Nanobody variants against a Bacillaceae histidine phosphatase family protein

The target was a histidine phosphatase family protein from Bacillaceae, possibly a single domain of it. The binding site covered an exposed strand and the loops and helices beside it.

Target sequence: MTQICLVRHGQTEWNLLGKLQGQTDIPLNETGKRQAEECREFLKKSEWDVLITTSLMRARKTAEIINESLKLTIVEMDHFKERHFGEGEGLSREEREKRYPDFNFPYMESYEELVGRVQEGLEEIHAQFPAKKVLLVAHGAVINAVLREFHQEKGALEHVKLFNGCLTNLHFRSERWAVHSYNEVGHLSEHFKS

Starting nanobody (VHH): EVQLLESGGGLVQPGGSLRLSCAASGFSFSYYSMSWVRQAPGKGPEWVSGISGGIGITYYADSVKGRFTISRDNSKNTLYLQMNSLRAEDTAVYYCARVLFGINRGEFILQYRGQGTLVTVSS

The predicted pose of the binder on its target:
Amino acid sequence: MTQICLVRHGQTEWNLLGKLQGQTDIPLNETGKRQAEECREFLKKSEWDVLITTSLMRARKTAEIINESLKLTIVEMDHFKERHFGEGEGLSREEREKRYPDFNFPYMESYEELVGRVQEGLEEIHAQFPAKKVLLVAHGAVINAVLREFHQEKGALEHVKLFNGCLTNLHFRSERWAVHSYNEVGHLSEHFKS
Amino acid sequence: EVQLLESGGGLVQPGGSLRLSCAASGFSFSYYSMSWVRQAPGKGPEWVSGISGGIGITYYADSVKGRFTISRDNSKNTLYLQMNSLRAEDTAVYYCARVLFGINRGEFILQYRGQGTLVTVSS
């Protein structure tokens, strides 16, 4: 069966500052690079067939660091690019709670649009890489959408606080995707969780 | 149905310029990486240039760097290739392609391509 390990990209300065990033292209900070190295050291202990990432530099750089030991082909699939938060991008938690208490930003990508492209991307992975082991470096809202849609208790996993560098394992079996495990952080050292 | 329709090819003298266009339909264009691939008579296909979805990161084969520029307009579902300083060895059929690609190696998995547009560089 096709298996996907989703990796949330390493920390950026905006993660540290609590600023909503979306499709704003913020690079990894030094902690984020170390988290990616810890992912690399853990993931290299298994066999992988392909590494997928997005065009956003925080995901791409995380994937590149992981791939230093794996030496896989890196495939770009922007189906998994972070949710666009429109005018919410760059706002701190305090600012967006004041200005947009319903978490509804002008020009924000709807949840349905996000899920639609994520599901299309998962279909492409299954079609192109049948029975393969896939690494997918992606983003918090994307991984939360996967958890919400594909956890066996649908809707039970909403608003999971995902850690930078966390792992989520997704398996294709019985004609559908199913979450095997989520938000795994045992490979990561200490206090970088945000 | 996925459709890719190239245009803008023709006969041009060495040192000249051409701009290729590709109209895309039948898929969510902005989510896919796109490429130009060319095939000269009697040769195998050669990847020329690629562009990511979204923010539009560009990639070029060494043979065309500095002379060709790939771009896209996601609002019009259109891919472009501006070709400058054309040489006889650029003569080929140029194909617009939807790809899954290896950004670190210049490798790609061709999913779909158009019928191509012929570029002839000759004095």

Residues are numbered sequentially along each chain, not by an antibody scheme. All structures and the effect of every replacement were computed, not measured.

In the starting design, the binder's CDR3 lay along the target's I74–E76 strand, while binder R98 formed a salt bridge with target E124. In CDR1, Y31 and Y32 rested against target H79. In CDR2, I57 lay against target S55, and Y59 hydrogen-bonded to target R60.

1. The S52T/I57R candidate, modelled in complex with the target, was seemingly a weaker binder than the starting design. Binder S52 had grazed target S55 and E76, and I57 had rested on target S55. The candidate could not be placed reliably, so no new contacts explained the decline, and the starting design stayed.

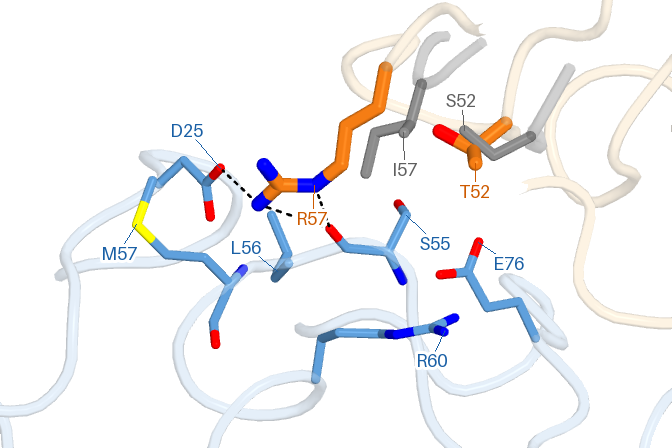
S52T and I57R near target S55, R60 and E76, with old side chains in gray, new ones in orange and target residues in blue. In every panel, a dashed line is a polar contact in that particular model; some don't hold up in repeat predictions, and the text doesn't count them.

2. According to the prediction, I57R/G102I bound the target far better than the starting design. Binder I102 settled against target T73, which the glycine had only skimmed, while R57 sat near the like-charged target R60. Binder Y32, S52 and G53 gained contacts with target E124, E76 and D78, respectively, as E107 and I109 lost theirs with target T73 and F129. Added packing and a stiffer CDR3 may have outweighed the repulsion, though neither replacement was tested alone. Both were carried forward.

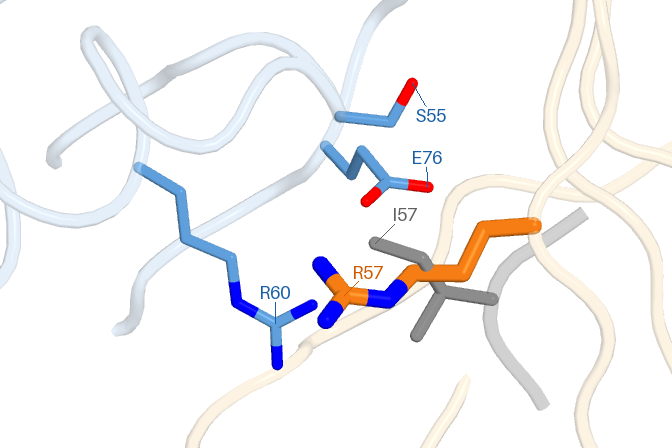
I57R with target S55, R60 and E76.

3. Judged against the best design so far, L100V/F101I conferred diminished predicted binding. Binder L100 had touched both target V75 and Q128, but the shorter valine reached only V75. Binder I101 kept the backbone hydrogen bond to target E76, while Y32 let go of target E124. Leucine's reach may have mattered, although the two replacements could not be separated.

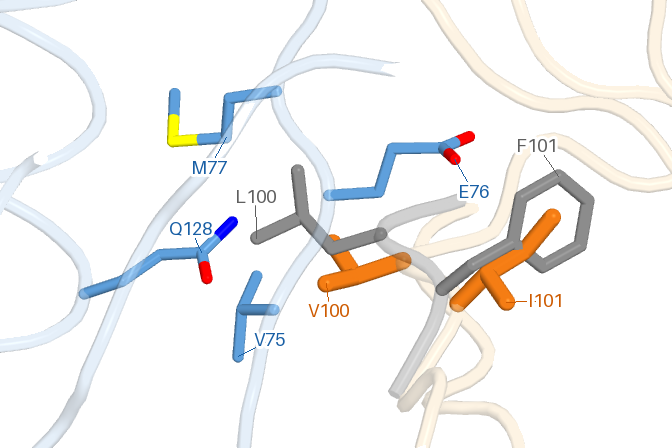
L100V and F101I beside target V75, E76 and Q128.

4. The S28Y/Y32R candidate appeared in the model to bind about as well as the best design so far. Binder Y28 lay against target G116, R117 and E120, and R32 formed salt bridges with target E120 and E124 while holding on to H79. However, binder R98 lost its own bridge to E124, so the new charge may partly have displaced an existing pairing. Neither replacement was kept.

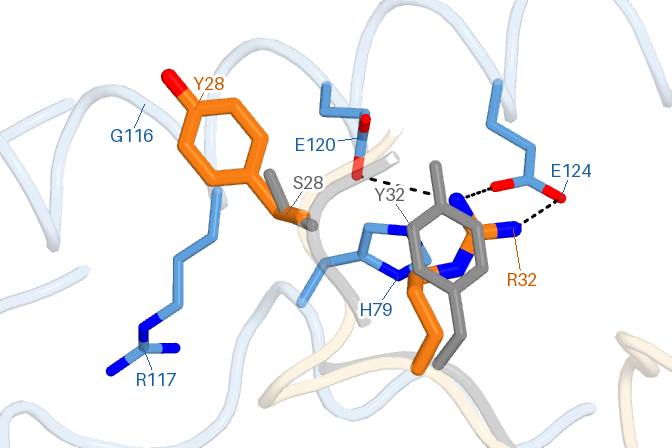
S28Y and Y32R among target H79, R117, E120 and E124.

5. The prediction had F101M/I103L binding worse than the best design so far. Both binder positions retained their backbone hydrogen bonds to the target strand, and L103 touched target R60, I74 and E76 just as isoleucine had. The contacts did not account for the decline.

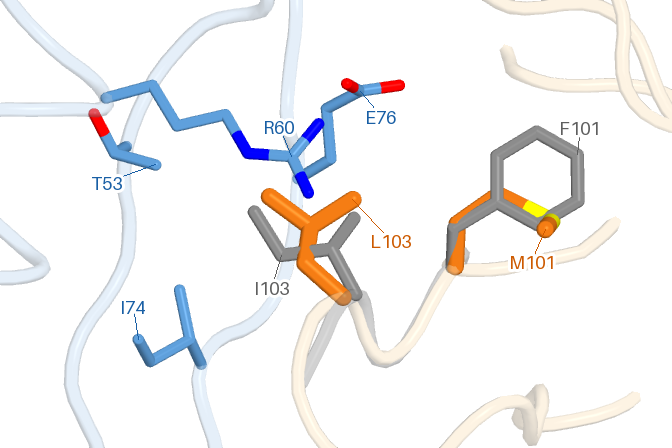
F101M and I103L near target R60, I74 and E76.

6. Compared with the best design so far, Y32N/G53R was predicted to weaken binding greatly. Binder Y32 had packed against and hydrogen-bonded to target H79, E120 and E124, while the G53 backbone had bonded to target D78 and K81. No dependable pose emerged. Asparagine may have suited the tyrosine's place poorly, or arginine may have lacked room where glycine had fitted.

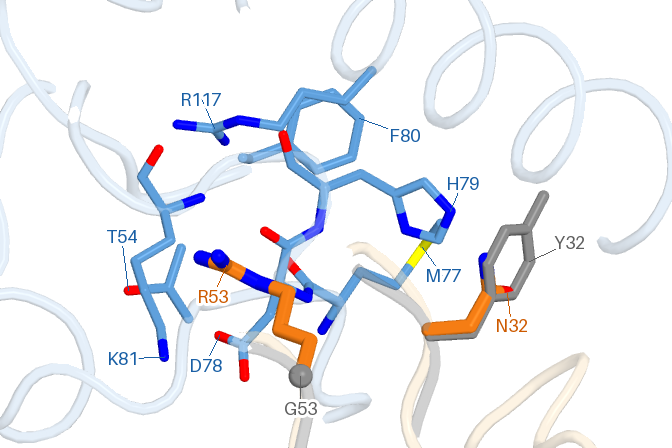
Y32N and G53R laid onto the earlier design's pose, near target D78, H79 and K81.

7. Modelled with the target, Y31F/Y59R seemed no different as a binder from the best design so far. Binder F31 rested on target H79 and R117 as tyrosine had, suggesting that the hydroxyl was dispensable. Binder R59 exchanged hydrogen bonds to target R60 and E76 for a salt bridge with E76, perhaps an even trade. The pair was not adopted.

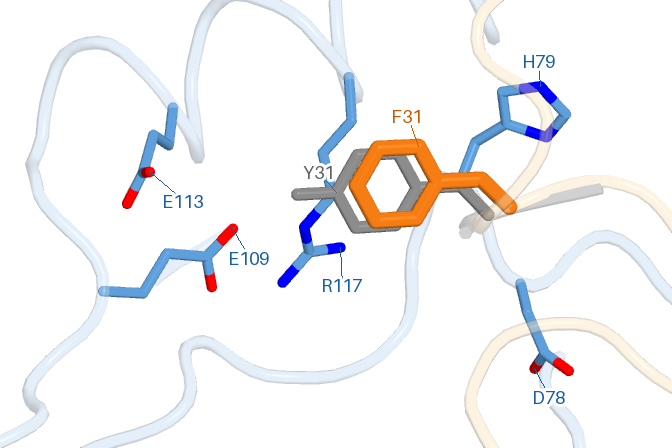
Y31F with target D78, H79 and R117.

8. According to the prediction, Y32K/R105W bound far worse than the best design so far. Binder K32 made a salt bridge with target E124 but gave up the tyrosine's hold on H79 and E120. Binder W105 only brushed target T73, where arginine had both packed and hydrogen-bonded. The new charge pair apparently could not offset losses in two parts of the site.

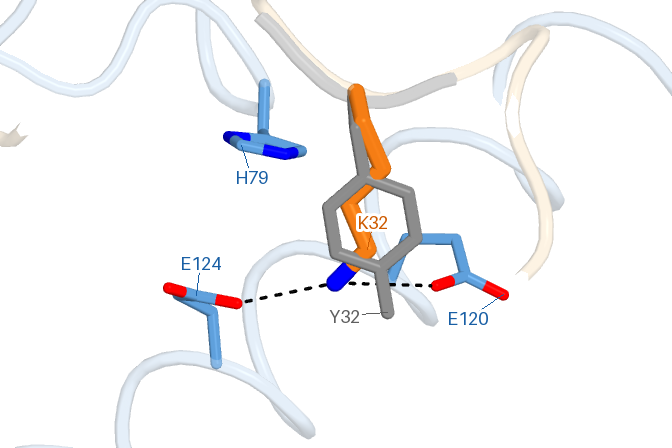
Y32K near target H79, E120 and E124, with the old binder laid onto the new pose.

9. Judged against the best design so far, Y32N/I103T sharply diminished computed binding. Binder I103 had nestled against target R60, I74 and E76, and threonine offered less nonpolar surface for that role. As with the earlier candidate containing Y32N, no reliable pose was found. This cast suspicion on the asparagine without isolating it.

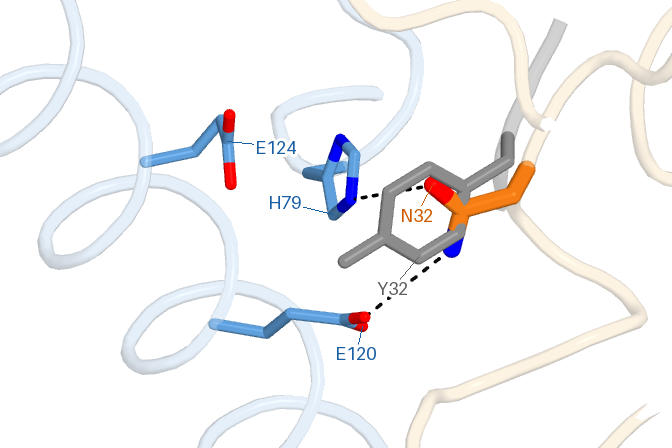
Y32N beside target H79, E120 and E124.

10. The Y32S/I103L candidate, modelled in the complex, seemingly matched the best design so far as a binder. Binder L103 preserved the strand contacts, while S32 scarcely reached target H79 and E120. Binder Y31 left H79 for target Q23 and D78, and the S28 backbone bonded to target E120, possibly compensating. Tyrosine at binder position 32 thus appeared replaceable in some settings, but the candidate was not kept.

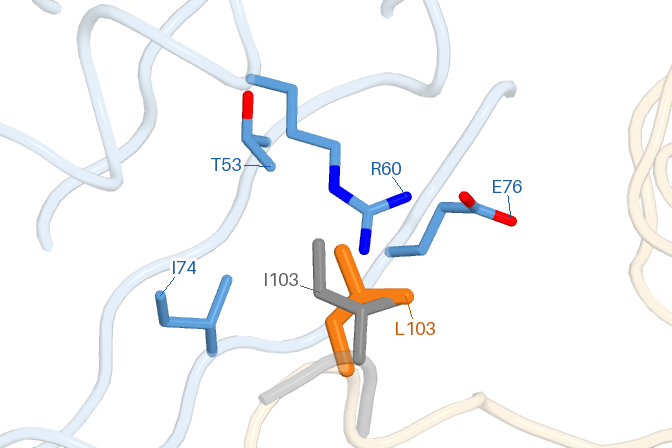
I103L with target T53, R60, I74 and E76.

11. By the prediction, I55Y/I103V bound much like the best design so far. Binder I55 had hardly touched target K81, and Y55 found no consistent partner. Binder V103 kept the isoleucine's contacts, suggesting that a smaller branched nonpolar residue could serve. Binder G53 lost its bonds to target D78 and K81 at no evident net cost. The best design was unchanged.

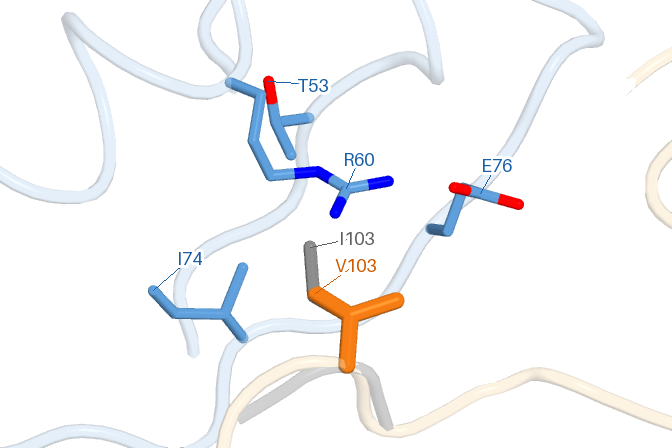
I103V near target T53, R60, I74 and E76.

12. Relative to the best design so far, F101V/N104T conferred much weaker predicted binding. Binder N104 had hydrogen-bonded to the target backbone at L72 and I74, whereas threonine held only I74. Binder V101 kept its backbone bond, but L100 and R105 stopped packing against target V75 and T73. Two β-branched replacements may together have disturbed the fit of CDR3 along the strand.

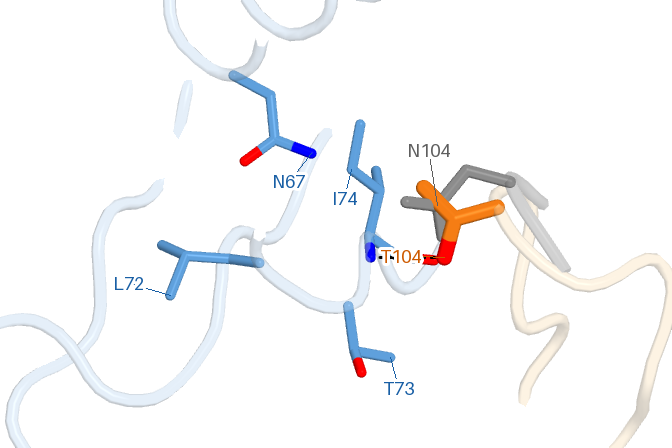
N104T beside target L72, T73 and I74.

13. In its modelled complex, S28T/I109L looked a weaker binder than the best design so far. Binder S28 had hydrogen-bonded to target E120, but T28 merely grazed target E113. Binder position 109 remained at the fringe of target Q128. The lost CDR1 bond, along with hydrogen bonds lost by binder S52 and G53, offered a plausible explanation.

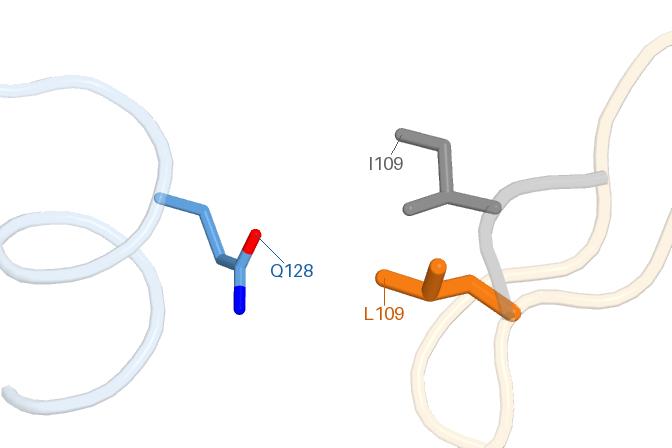
I109L with target Q128.

14. According to the prediction, I55L/I102N bound far worse than the best design so far. Binder L55 gained packing against target S55, and N102 still lay on target T73, although binder Y32 and G53 lost hydrogen bonds. Burying a polar amide in place of isoleucine may have been costly, but the contacts alone did not explain so large a drop.

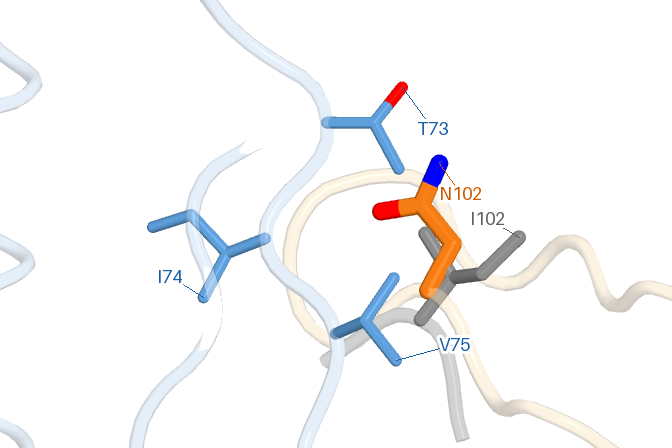
I102N near target T73, I74 and V75.

15. Set against the best design so far, I55V/R105Y greatly reduced predicted binding. Binder V55 made no lasting contact, while Y105 abandoned the arginine's partner, target T73, for R60, E64, I74 and E76. The pose shifted, separating binder S28 from target E120 and binder Y31 from target H79 and R117. The new contacts apparently came at the expense of the original CDR1 placement.

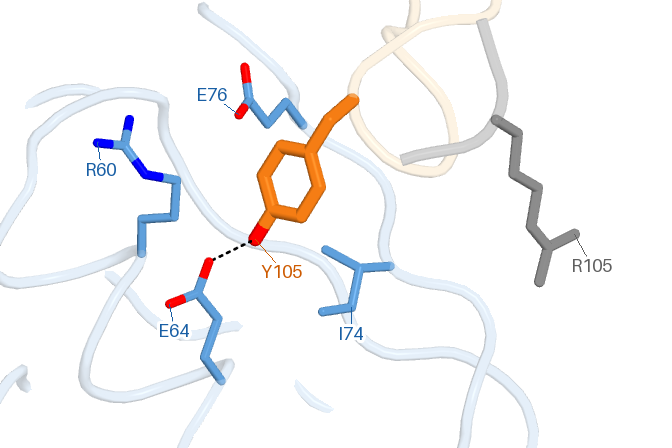
R105Y among target R60, E64, I74 and E76, with the old binder laid onto the new pose.

16. The S52T/Q111V candidate, modelled with the target, was seemingly a stronger binder than the best design so far. Binder V111 traded a hydrogen bond to target E124 for packing against Q128. Binder T52 gave up the serine's bond to target E76, which now formed a salt bridge with binder R57. Either the packing or the charge pairing could have helped, and both replacements were carried forward.

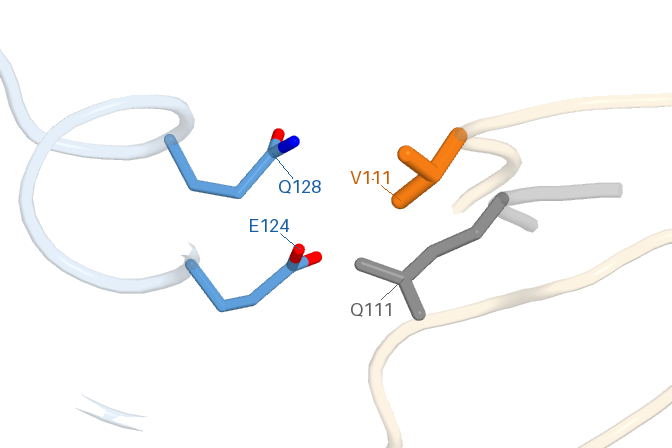
Q111V beside target E124 and Q128.

The best design overall was S52T/I57R/G102I/Q111V. It was predicted to bind far better than the start, with a confidently modelled interface. It included both replacements of the first candidate, showing how a pair that fared poorly alone could belong to a better combination.

Final sequence: EVQLLESGGGLVQPGGSLRLSCAASGFSFSYYSMSWVRQAPGKGPEWVSGITGGIGRTYYADSVKGRFTISRDNSKNTLYLQMNSLRAEDTAVYYCARVLFIINRGEFILVYRGQGTLVTVSS

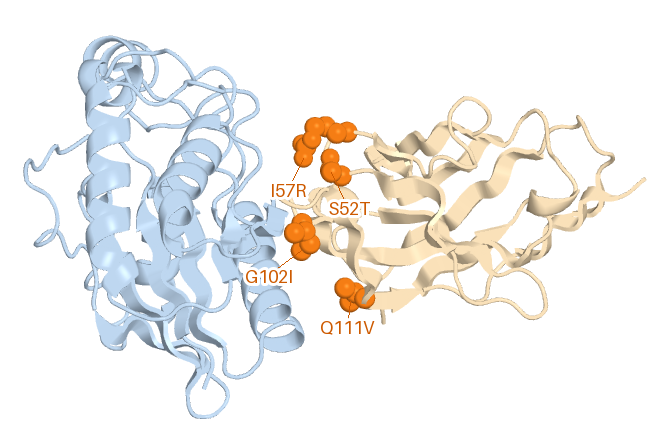
The whole final complex, with the target in pale blue, the binder in pale orange and side chains that differ from the start as orange spheres.

For this target, the predictions favored a CDR3 paired with the exposed strand, through backbone bonds from binder F101 and I103 to target E76 and I74. Around these, they favored nonpolar binder side chains: leucine at 100 reaching target V75 and Q128, isoleucine at 102 on target T73, a branched aliphatic residue at 103 and, in combination with T52, valine at 111 on target Q128. Binder N104 supplied an amide for the target backbone at L72 and I74.

Beyond the strand, the favored arrangement placed binder aromatics at 31 and 32 against target H79, binder S28 at target E120, and binder R98 and R57 opposite target E124 and E76. Arginine or serine at binder position 32 was tolerated in particular pairings. The predictions disfavored candidates with asparagine or lysine at 32, polar residues at 102 or 103, aromatics at 105, or replacements of L100, F101 or N104. Because replacements always came in pairs, these preferences remained inferences about individual positions.